Client: The target is a DUF86 domain-containing protein from Gammaproteobacteria: MSDNAYITSLRVSLSRYQAELGELRQLISLRPLSNLEYRAAERTLQVSIEACIGIAKHWAKALAGHSPQDAYQAFEILCQRGTQPADELGGWRKVIGLRNALVHDYLNIDPEIIRSVISQGYSDRLFVFAEQGLEWLSLKNS

The starting nanobody is: QVQLVESGGGLVQAEGSLRLSCLVSGDISSAYSIGWYRQAPGKQREFVARIYGGGYIDYADSVRGRFTISKDNSKKTLYLQMGSLQPEDTAVYYCRLLSAGSYWGQGTQVTVSS

Predicted starting complex, target first:
Amino acid sequence: MSDNAYITSLRVSLSRYQAELGELRQLISLRPLSNLEYRAAERTLQVSIEACIGIAKHWAKALAGHSPQDAYQAFEILCQRGTQPADELGGWRKVIGLRNALVHDYLNIDPEIIRSVISQGYSDRLFVFAEQGLEWLSLKNS
Amino acid sequence: QVQLVESGGGLVQAEGSLRLSCLVSGDISSAYSIGWYRQAPGKQREFVARIYGGGYIDYADSVRGRFTISKDNSKKTLYLQMGSLQPEDTAVYYCRLLSAGSYWGQGTQVTVSS
């Protein structure tokens, strides 16, 4: 399996997701989103968070020498090892919670939560983290 | 709007040492990472060294053991102590801060003569 091909493909996907959320953020400043636009926002947030979780698991495994048991433990290891600030762990727990809601309970998600995440740029930390992790992983795979 | 200003570059003989500094206009203690990259003429910019937000430090293999990265949060300054310099270390060295966005300095030239 080519980990470099995986990393390259993920970089392309994340760049597209970031651009899509940026466009939605601009639209929110002008008018309410349509139902179609809300579905696009939910999907793009979900896949962006899933990419971050996948990166966190690979990164934590590389640092600790064993696979994390779940998404939260992956971020906990990253914080313990110092690649992420310790005080950001609570924020990652909330991100994981949002992913769980998007996957399991999408019909009951308050649209204002989705709007707020996008309009206030809270998703920016996802793309900062992903860039950081993919860069680290690509150096270890070359 | 975060601004980064590198200094400390110059001409140095092989096996010599230099210390680069990067002054940051904003807080660096909460950054996801802060680090150094370099770009030699005709080559792509490459990673040199990085401090992550929790204190983990990473180096490119080509500089490990010769370069030391450090920072002083109160002075908002990142440092790169470069030792055992070789001609292949000749490059423009850039400081980078990764926080809410990605910010780059203008670079400082390091030239290592044989």

Consultant: Every structure and binding effect discussed here is computed rather than measured.

Client: Numbering each chain sequentially, the first trial is I34L in the binder's CDR1. I34 has no steady contact with the target. What happens?

Consultant: Predicted affinity rises, and this variant becomes the parent, the design that later substitutions build on. L34 makes no steady contact either, so the interface offers no explanation. Moving the side chain's branch point may subtly change how the nanobody supports its loop.

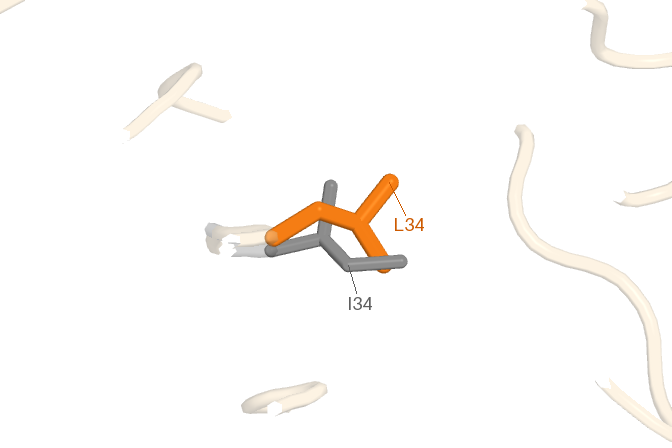
I34L, with no target residue near enough to draw; close-ups show the old side chain in gray, the new one in orange and target residues in blue. Only one of the repeated predictions is pictured each time, with dashes for its possible hydrogen bonds; the text follows the consensus of the predictions, so the two can differ.

Client: What about Y32F in the same loop? Y32 rests against the target's R125 and V128, and its backbone hydrogen-bonds to Q132.

Consultant: That is predicted to weaken binding greatly, so the parent stays. No reliable bound arrangement emerges. Phenylalanine keeps the ring and lacks only the hydroxyl, which suggests that this group matters, although the contacts do not show how.

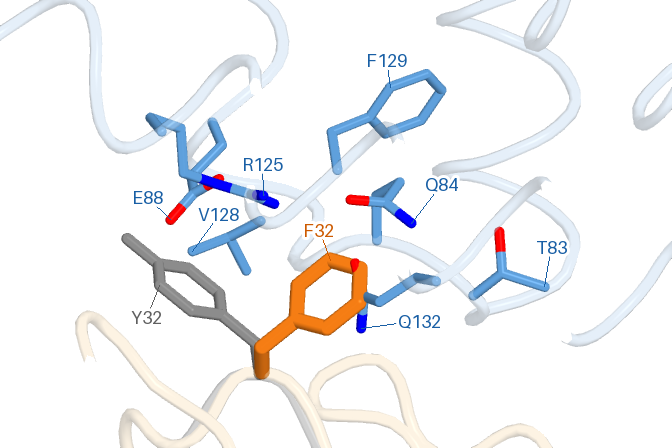
Y32F, shown with target residues including E88, R125, V128 and Q132.

Client: In CDR2, the binder's D58 only grazes the target's W136. How does D58G fare?

Consultant: It is expected to be a much weaker binder and is set aside. The variant cannot be placed on the target with confidence. Losing so faint a contact hardly accounts for that; the aspartate may instead help hold the binder's local structure in shape.

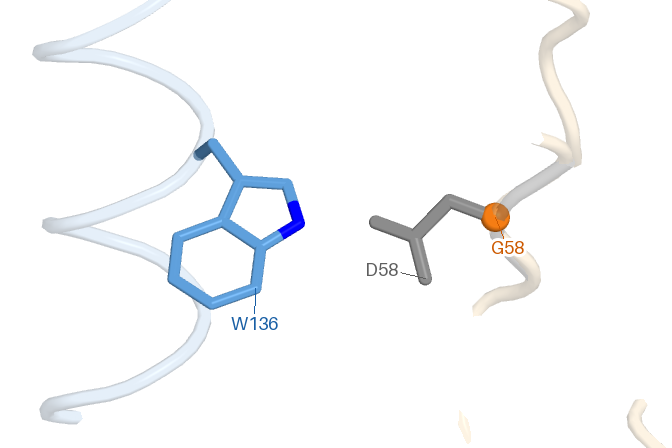
D58G beside the target's W136.

Client: Back in CDR1, A31 has no lasting contact with the target. What does A31G do?

Consultant: It is predicted to strengthen binding and joins I34L in the parent. The backbone of G31 now hydrogen-bonds to the target's Q132, and neighboring S30 gains a hydrogen bond to the target's E88. The binder's L98 also trades contact with V128 for contact with E131. Removing the methyl group may let the loop settle differently, though it is uncertain which of these changes matters.

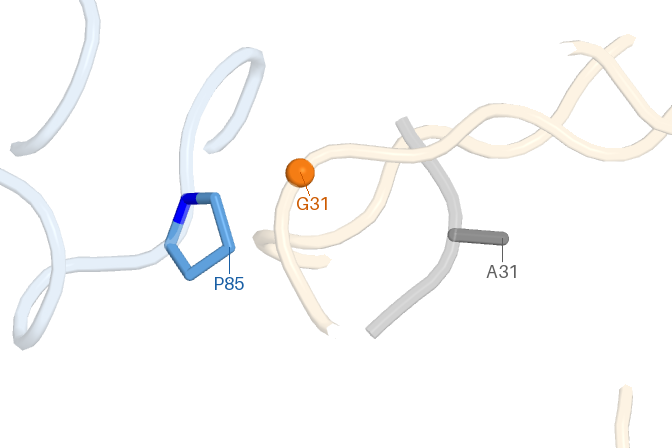
A31G near the target's P85.

Client: The binder's Y52, in CDR2, nestles against W59, T83, Q132 and W136 of the target. And with Y52R?

Consultant: Predicted affinity falls sharply, and Y52 is retained. With arginine there is no trustworthy model of the complex. A flat aromatic ring suits a site that includes two tryptophans, and a flexible, charged side chain probably cannot fill that space in the same way.

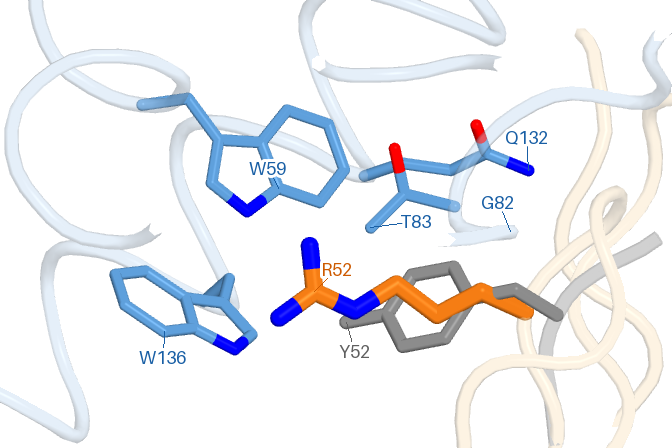
Y52R among the target's W59, G82, T83, Q132 and W136.

Client: Next is Y32F on the parent that carries G31. Here Y32 contributes only a backbone hydrogen bond to the target's Q132. What is the result?

Consultant: The substitution is again expected to hurt badly and is not kept. The nanobody adopts a different orientation, with F32 just brushing the target's V128. Since the hydroxyl has no evident partner on the target, it may serve to organize the binder itself.

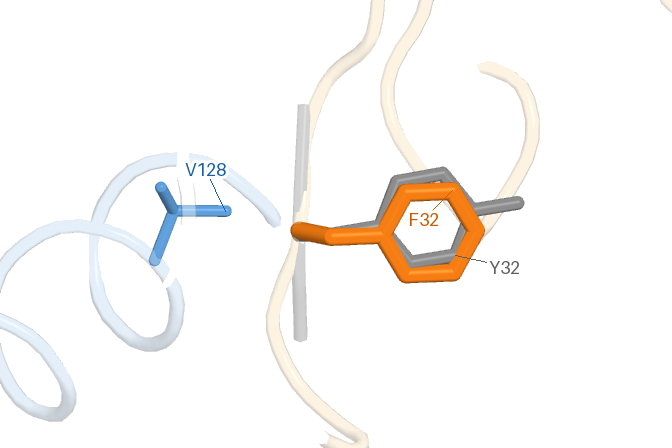
Y32F beside the target's V128.

Client: In CDR3, the binder's L98 lies against the target's E131 and Q132. How does L98R compare?

Consultant: It is predicted to weaken binding considerably, so leucine stays. R98 touches E131 and forms a salt bridge with it, but the Q132 contact disappears, the binder shifts, and S30 loses its hydrogen bond to the target's E88. A plausible reading is that shape matters more here than complementary charge, and the salt bridge cannot repay the disturbance.

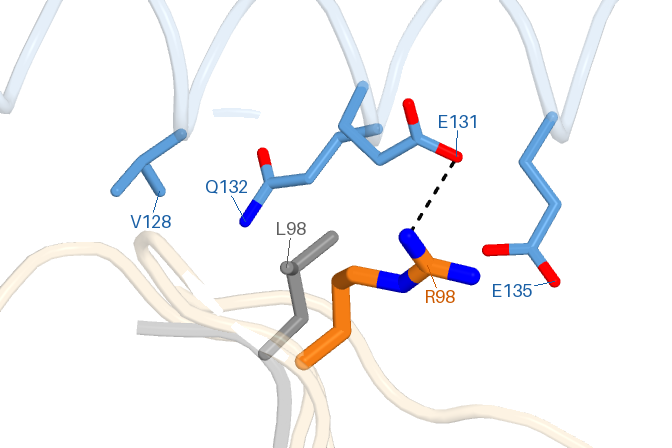
L98R with the target's V128, E131, Q132 and E135.

Client: G54 in the binder's CDR2 makes a backbone-to-backbone hydrogen bond with the target's G82. What comes of G54S?

Consultant: Predicted affinity drops steeply, and the parent is unchanged. The nanobody docks differently, with S54 hydrogen-bonding to the target's R25 and D124 and to the backbone of G121. Those bonds belong to another arrangement, so they do not add to the original interface. The G82 pairing probably needs the close approach or backbone angles that glycine allows.

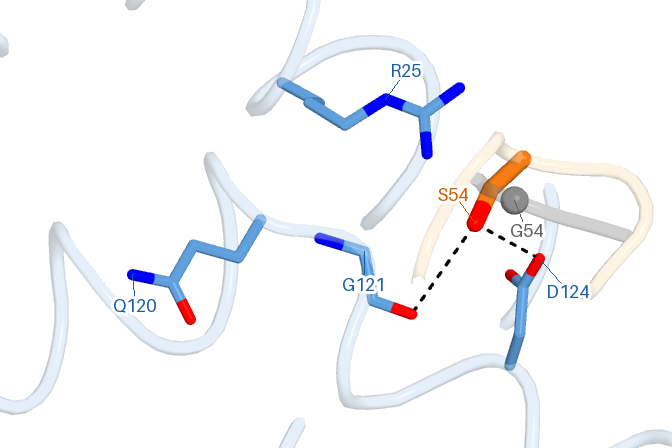
G54S with the target's R25, Q120, G121 and D124.

Client: Nearby, Y56 sits against the target's L63, R81, G82 and T83, and also pairs its backbone with that of G82. What about Y56F?

Consultant: Predicted affinity is essentially unchanged, and the parent keeps tyrosine. F56 preserves the backbone bond and the contacts with L63, G82 and T83. The R81 contact goes, as does the one between the binder's Y52 and the target's W136. The ring and backbone seem to do the useful work here, leaving the hydroxyl dispensable.

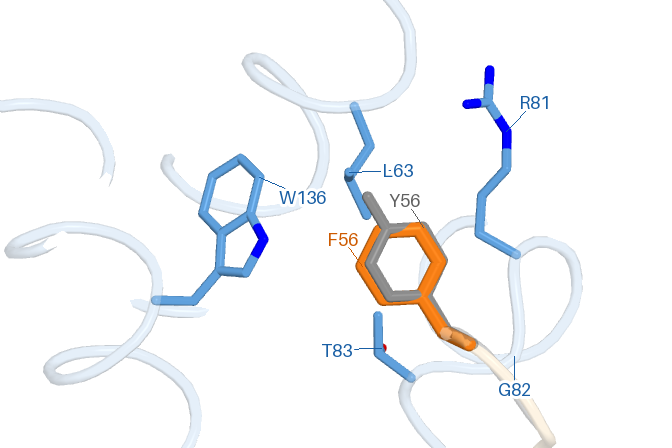
Y56F with the target's L63, R81, G82, T83 and W136.

Client: Returning to the binder's L98, which touches the target's E131 and Q132, what does L98V give?

Consultant: A far weaker binder is expected, so it is dropped. V98 still meets E131 but no longer reaches Q132. Valine is shorter and branches nearer the backbone. Taken with the arginine variant, this suggests that leucine's particular size and shape fit against this target helix, and that being hydrophobic is not enough.

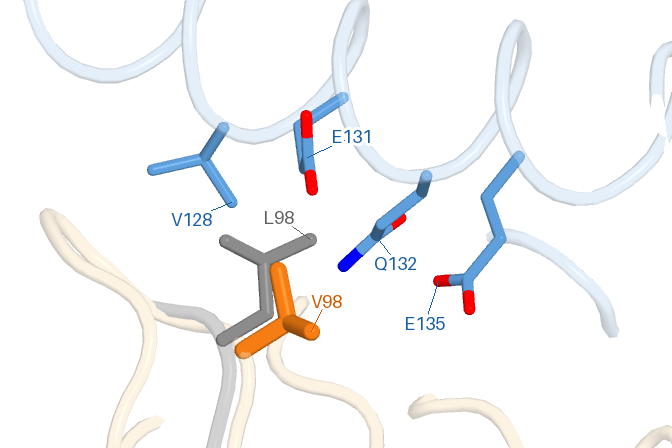
L98V with the target's V128, E131, Q132 and E135.

Client: In the current parent, D58 lightly brushes the target's W136 and L139. How does D58E turn out?

Consultant: It is expected to hurt a great deal and is not carried forward. No dependable binding position is found, even though glutamate keeps the charge and adds only one methylene group. With glycine also disfavored, the exact reach of aspartate may be what counts, but its sparse target contacts leave the reason open.

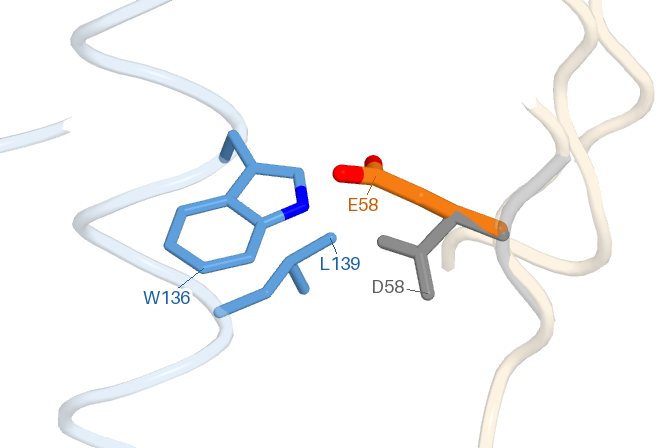
D58E beside the target's W136 and L139.

Client: And G54Y, at the binder glycine whose backbone bonds to the target's G82?

Consultant: That is predicted to weaken binding severely, so G54 remains. The complex has no convincing arrangement. As with serine, adding a side chain likely disrupts the close backbone pairing, and a bulky ring would be especially hard to fit against this target loop.

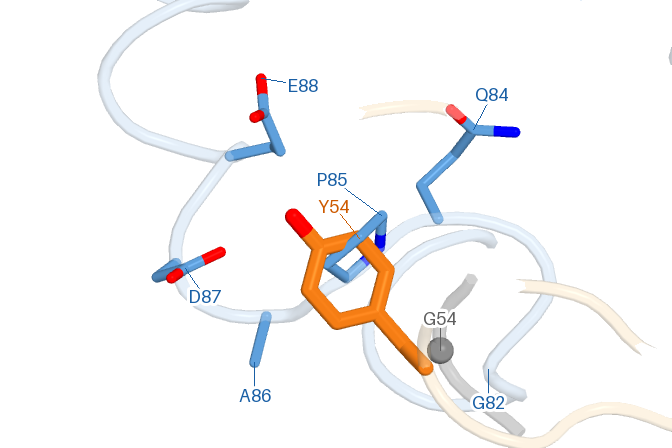
G54Y near the target's G82, Q84, P85, A86, D87 and E88.

Client: The binder's R50, in CDR2, forms a salt bridge with the target's E135. What is the effect of R50N?

Consultant: This variant is expected to be a stronger binder and becomes the new parent. N50 has no steady target contact, so the contacts do not explain the gain. The target's E135 still has the binder's Y37 and R96 as partners. Perhaps a second arginine there adds crowding, or costs more to strip of water than its salt bridge returns.

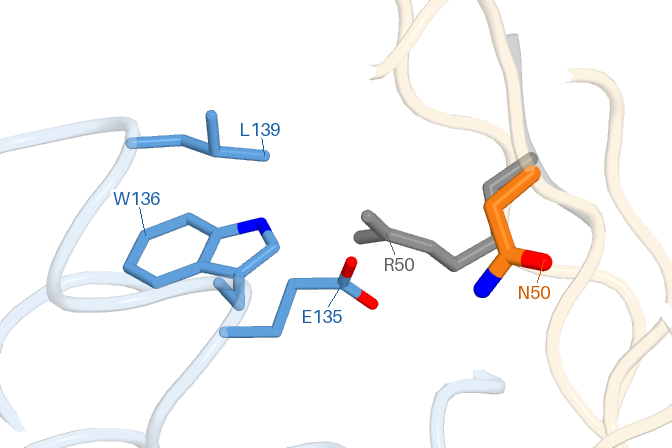
R50N with the target's E135, W136 and L139.

Client: On this parent, G54 still shares its backbone hydrogen bond with the target's G82. What happens with G54H?

Consultant: Predicted affinity falls a long way, and the substitution is discarded. Histidine yields no credible bound structure. Small polar, large aromatic and now imidazole side chains all fare poorly here, which points to a need for glycine itself.

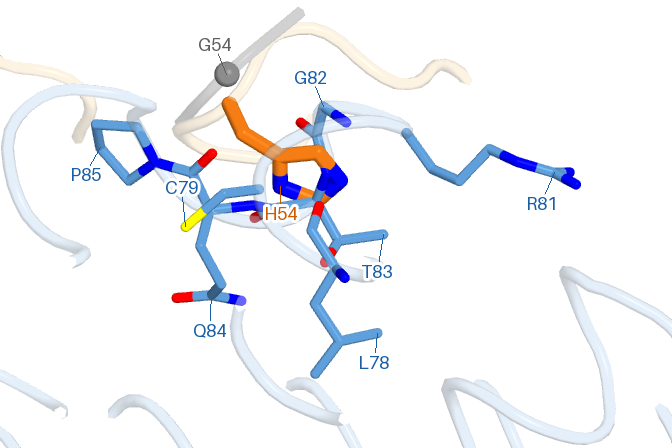
G54H near the target's L78, C79, R81, G82, T83, Q84 and P85.

Client: The backbone of the binder's G31 now hydrogen-bonds to both E88 and Q132 of the target. What does G31E do?

Consultant: It is expected neither to help nor to hurt appreciably, so the parent stands. E31 makes no steady target contact, and the binder's L98 loses its contact with E131. Evidently those backbone bonds can go at little predicted cost, and the glutamate may simply face the solvent.

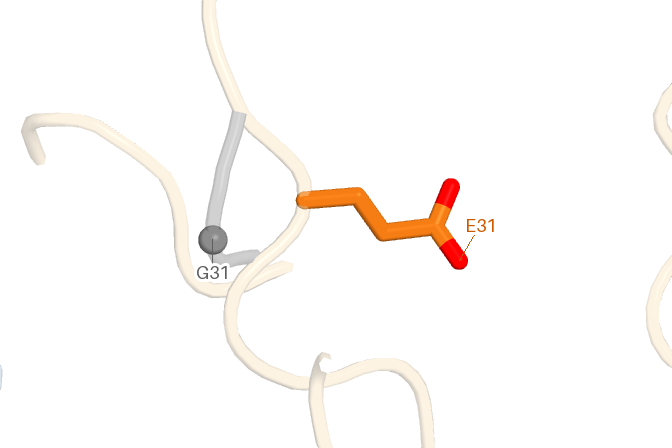
G31E, with no target residue near enough to draw.

Client: And G31I, replacing that same glycine with its backbone bonds to the target's E88 and Q132?

Consultant: Predicted affinity stays about level, and glycine is kept. I31 has no persistent contact, and L98 again parts from the target's E131. Since both a charged and a branched hydrophobic residue are tolerated, the earlier gain from A31G cannot simply reflect a lack of room. Its cause remains unclear.

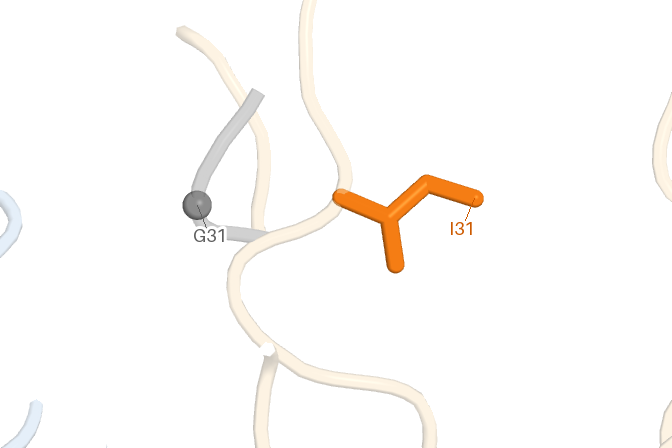
G31I, with no target residue close enough to show.

Client: Which design is best overall?

Consultant: The one combining A31G, I34L and R50N. It is predicted to bind far more strongly than the starting nanobody, and its interface is modelled with confidence. Its sequence is: QVQLVESGGGLVQAEGSLRLSCLVSGDISSGYSLGWYRQAPGKQREFVANIYGGGYIDYADSVRGRFTISKDNSKKTLYLQMGSLQPEDTAVYYCRLLSAGSYWGQGTQVTVSS

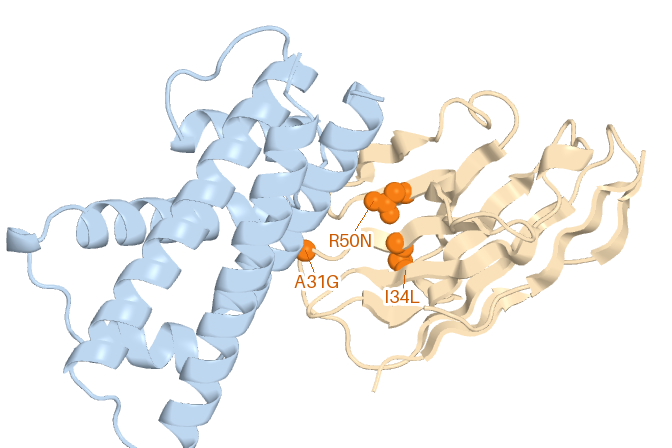
The final complex, with the target in pale blue, the binder in pale orange and the side chains that differ from the start as orange spheres.

Client: So what does this target want from a binder?

Consultant: The predictions favor a CDR2 that pairs its backbone with the target's G82 through binder positions 54, 55 and 56, with glycine at 54. Aromatic rings flank that pairing. Y52 meets the target's W59, T83, Q132 and W136, while tyrosine or phenylalanine at 56 covers L63 and T83.

Along the target's C-terminal helix, they favor leucine at binder position 98, beside E131. The binder's Y37 and R96 engage E135, and F47 lies against L139, although no trial tests those residues. In CDR1, S30 and the G31 backbone reach the target's E88, and G31 also bonds to Q132, but position 31 accepts glutamate or isoleucine. Leucine is preferred to isoleucine at 34, and asparagine to arginine at 50, despite neither having a steady target contact.

The predictions argue against adding a side chain at 54, putting arginine at 52, or using arginine or valine at 98. They also favor keeping Y32 and D58, where even conservative substitutions are expected to hurt badly despite few direct contacts. Nor do they reward salt bridges for their own sake: adding one at 98 accompanies a fall in predicted affinity, while removing one at 50 accompanies a rise.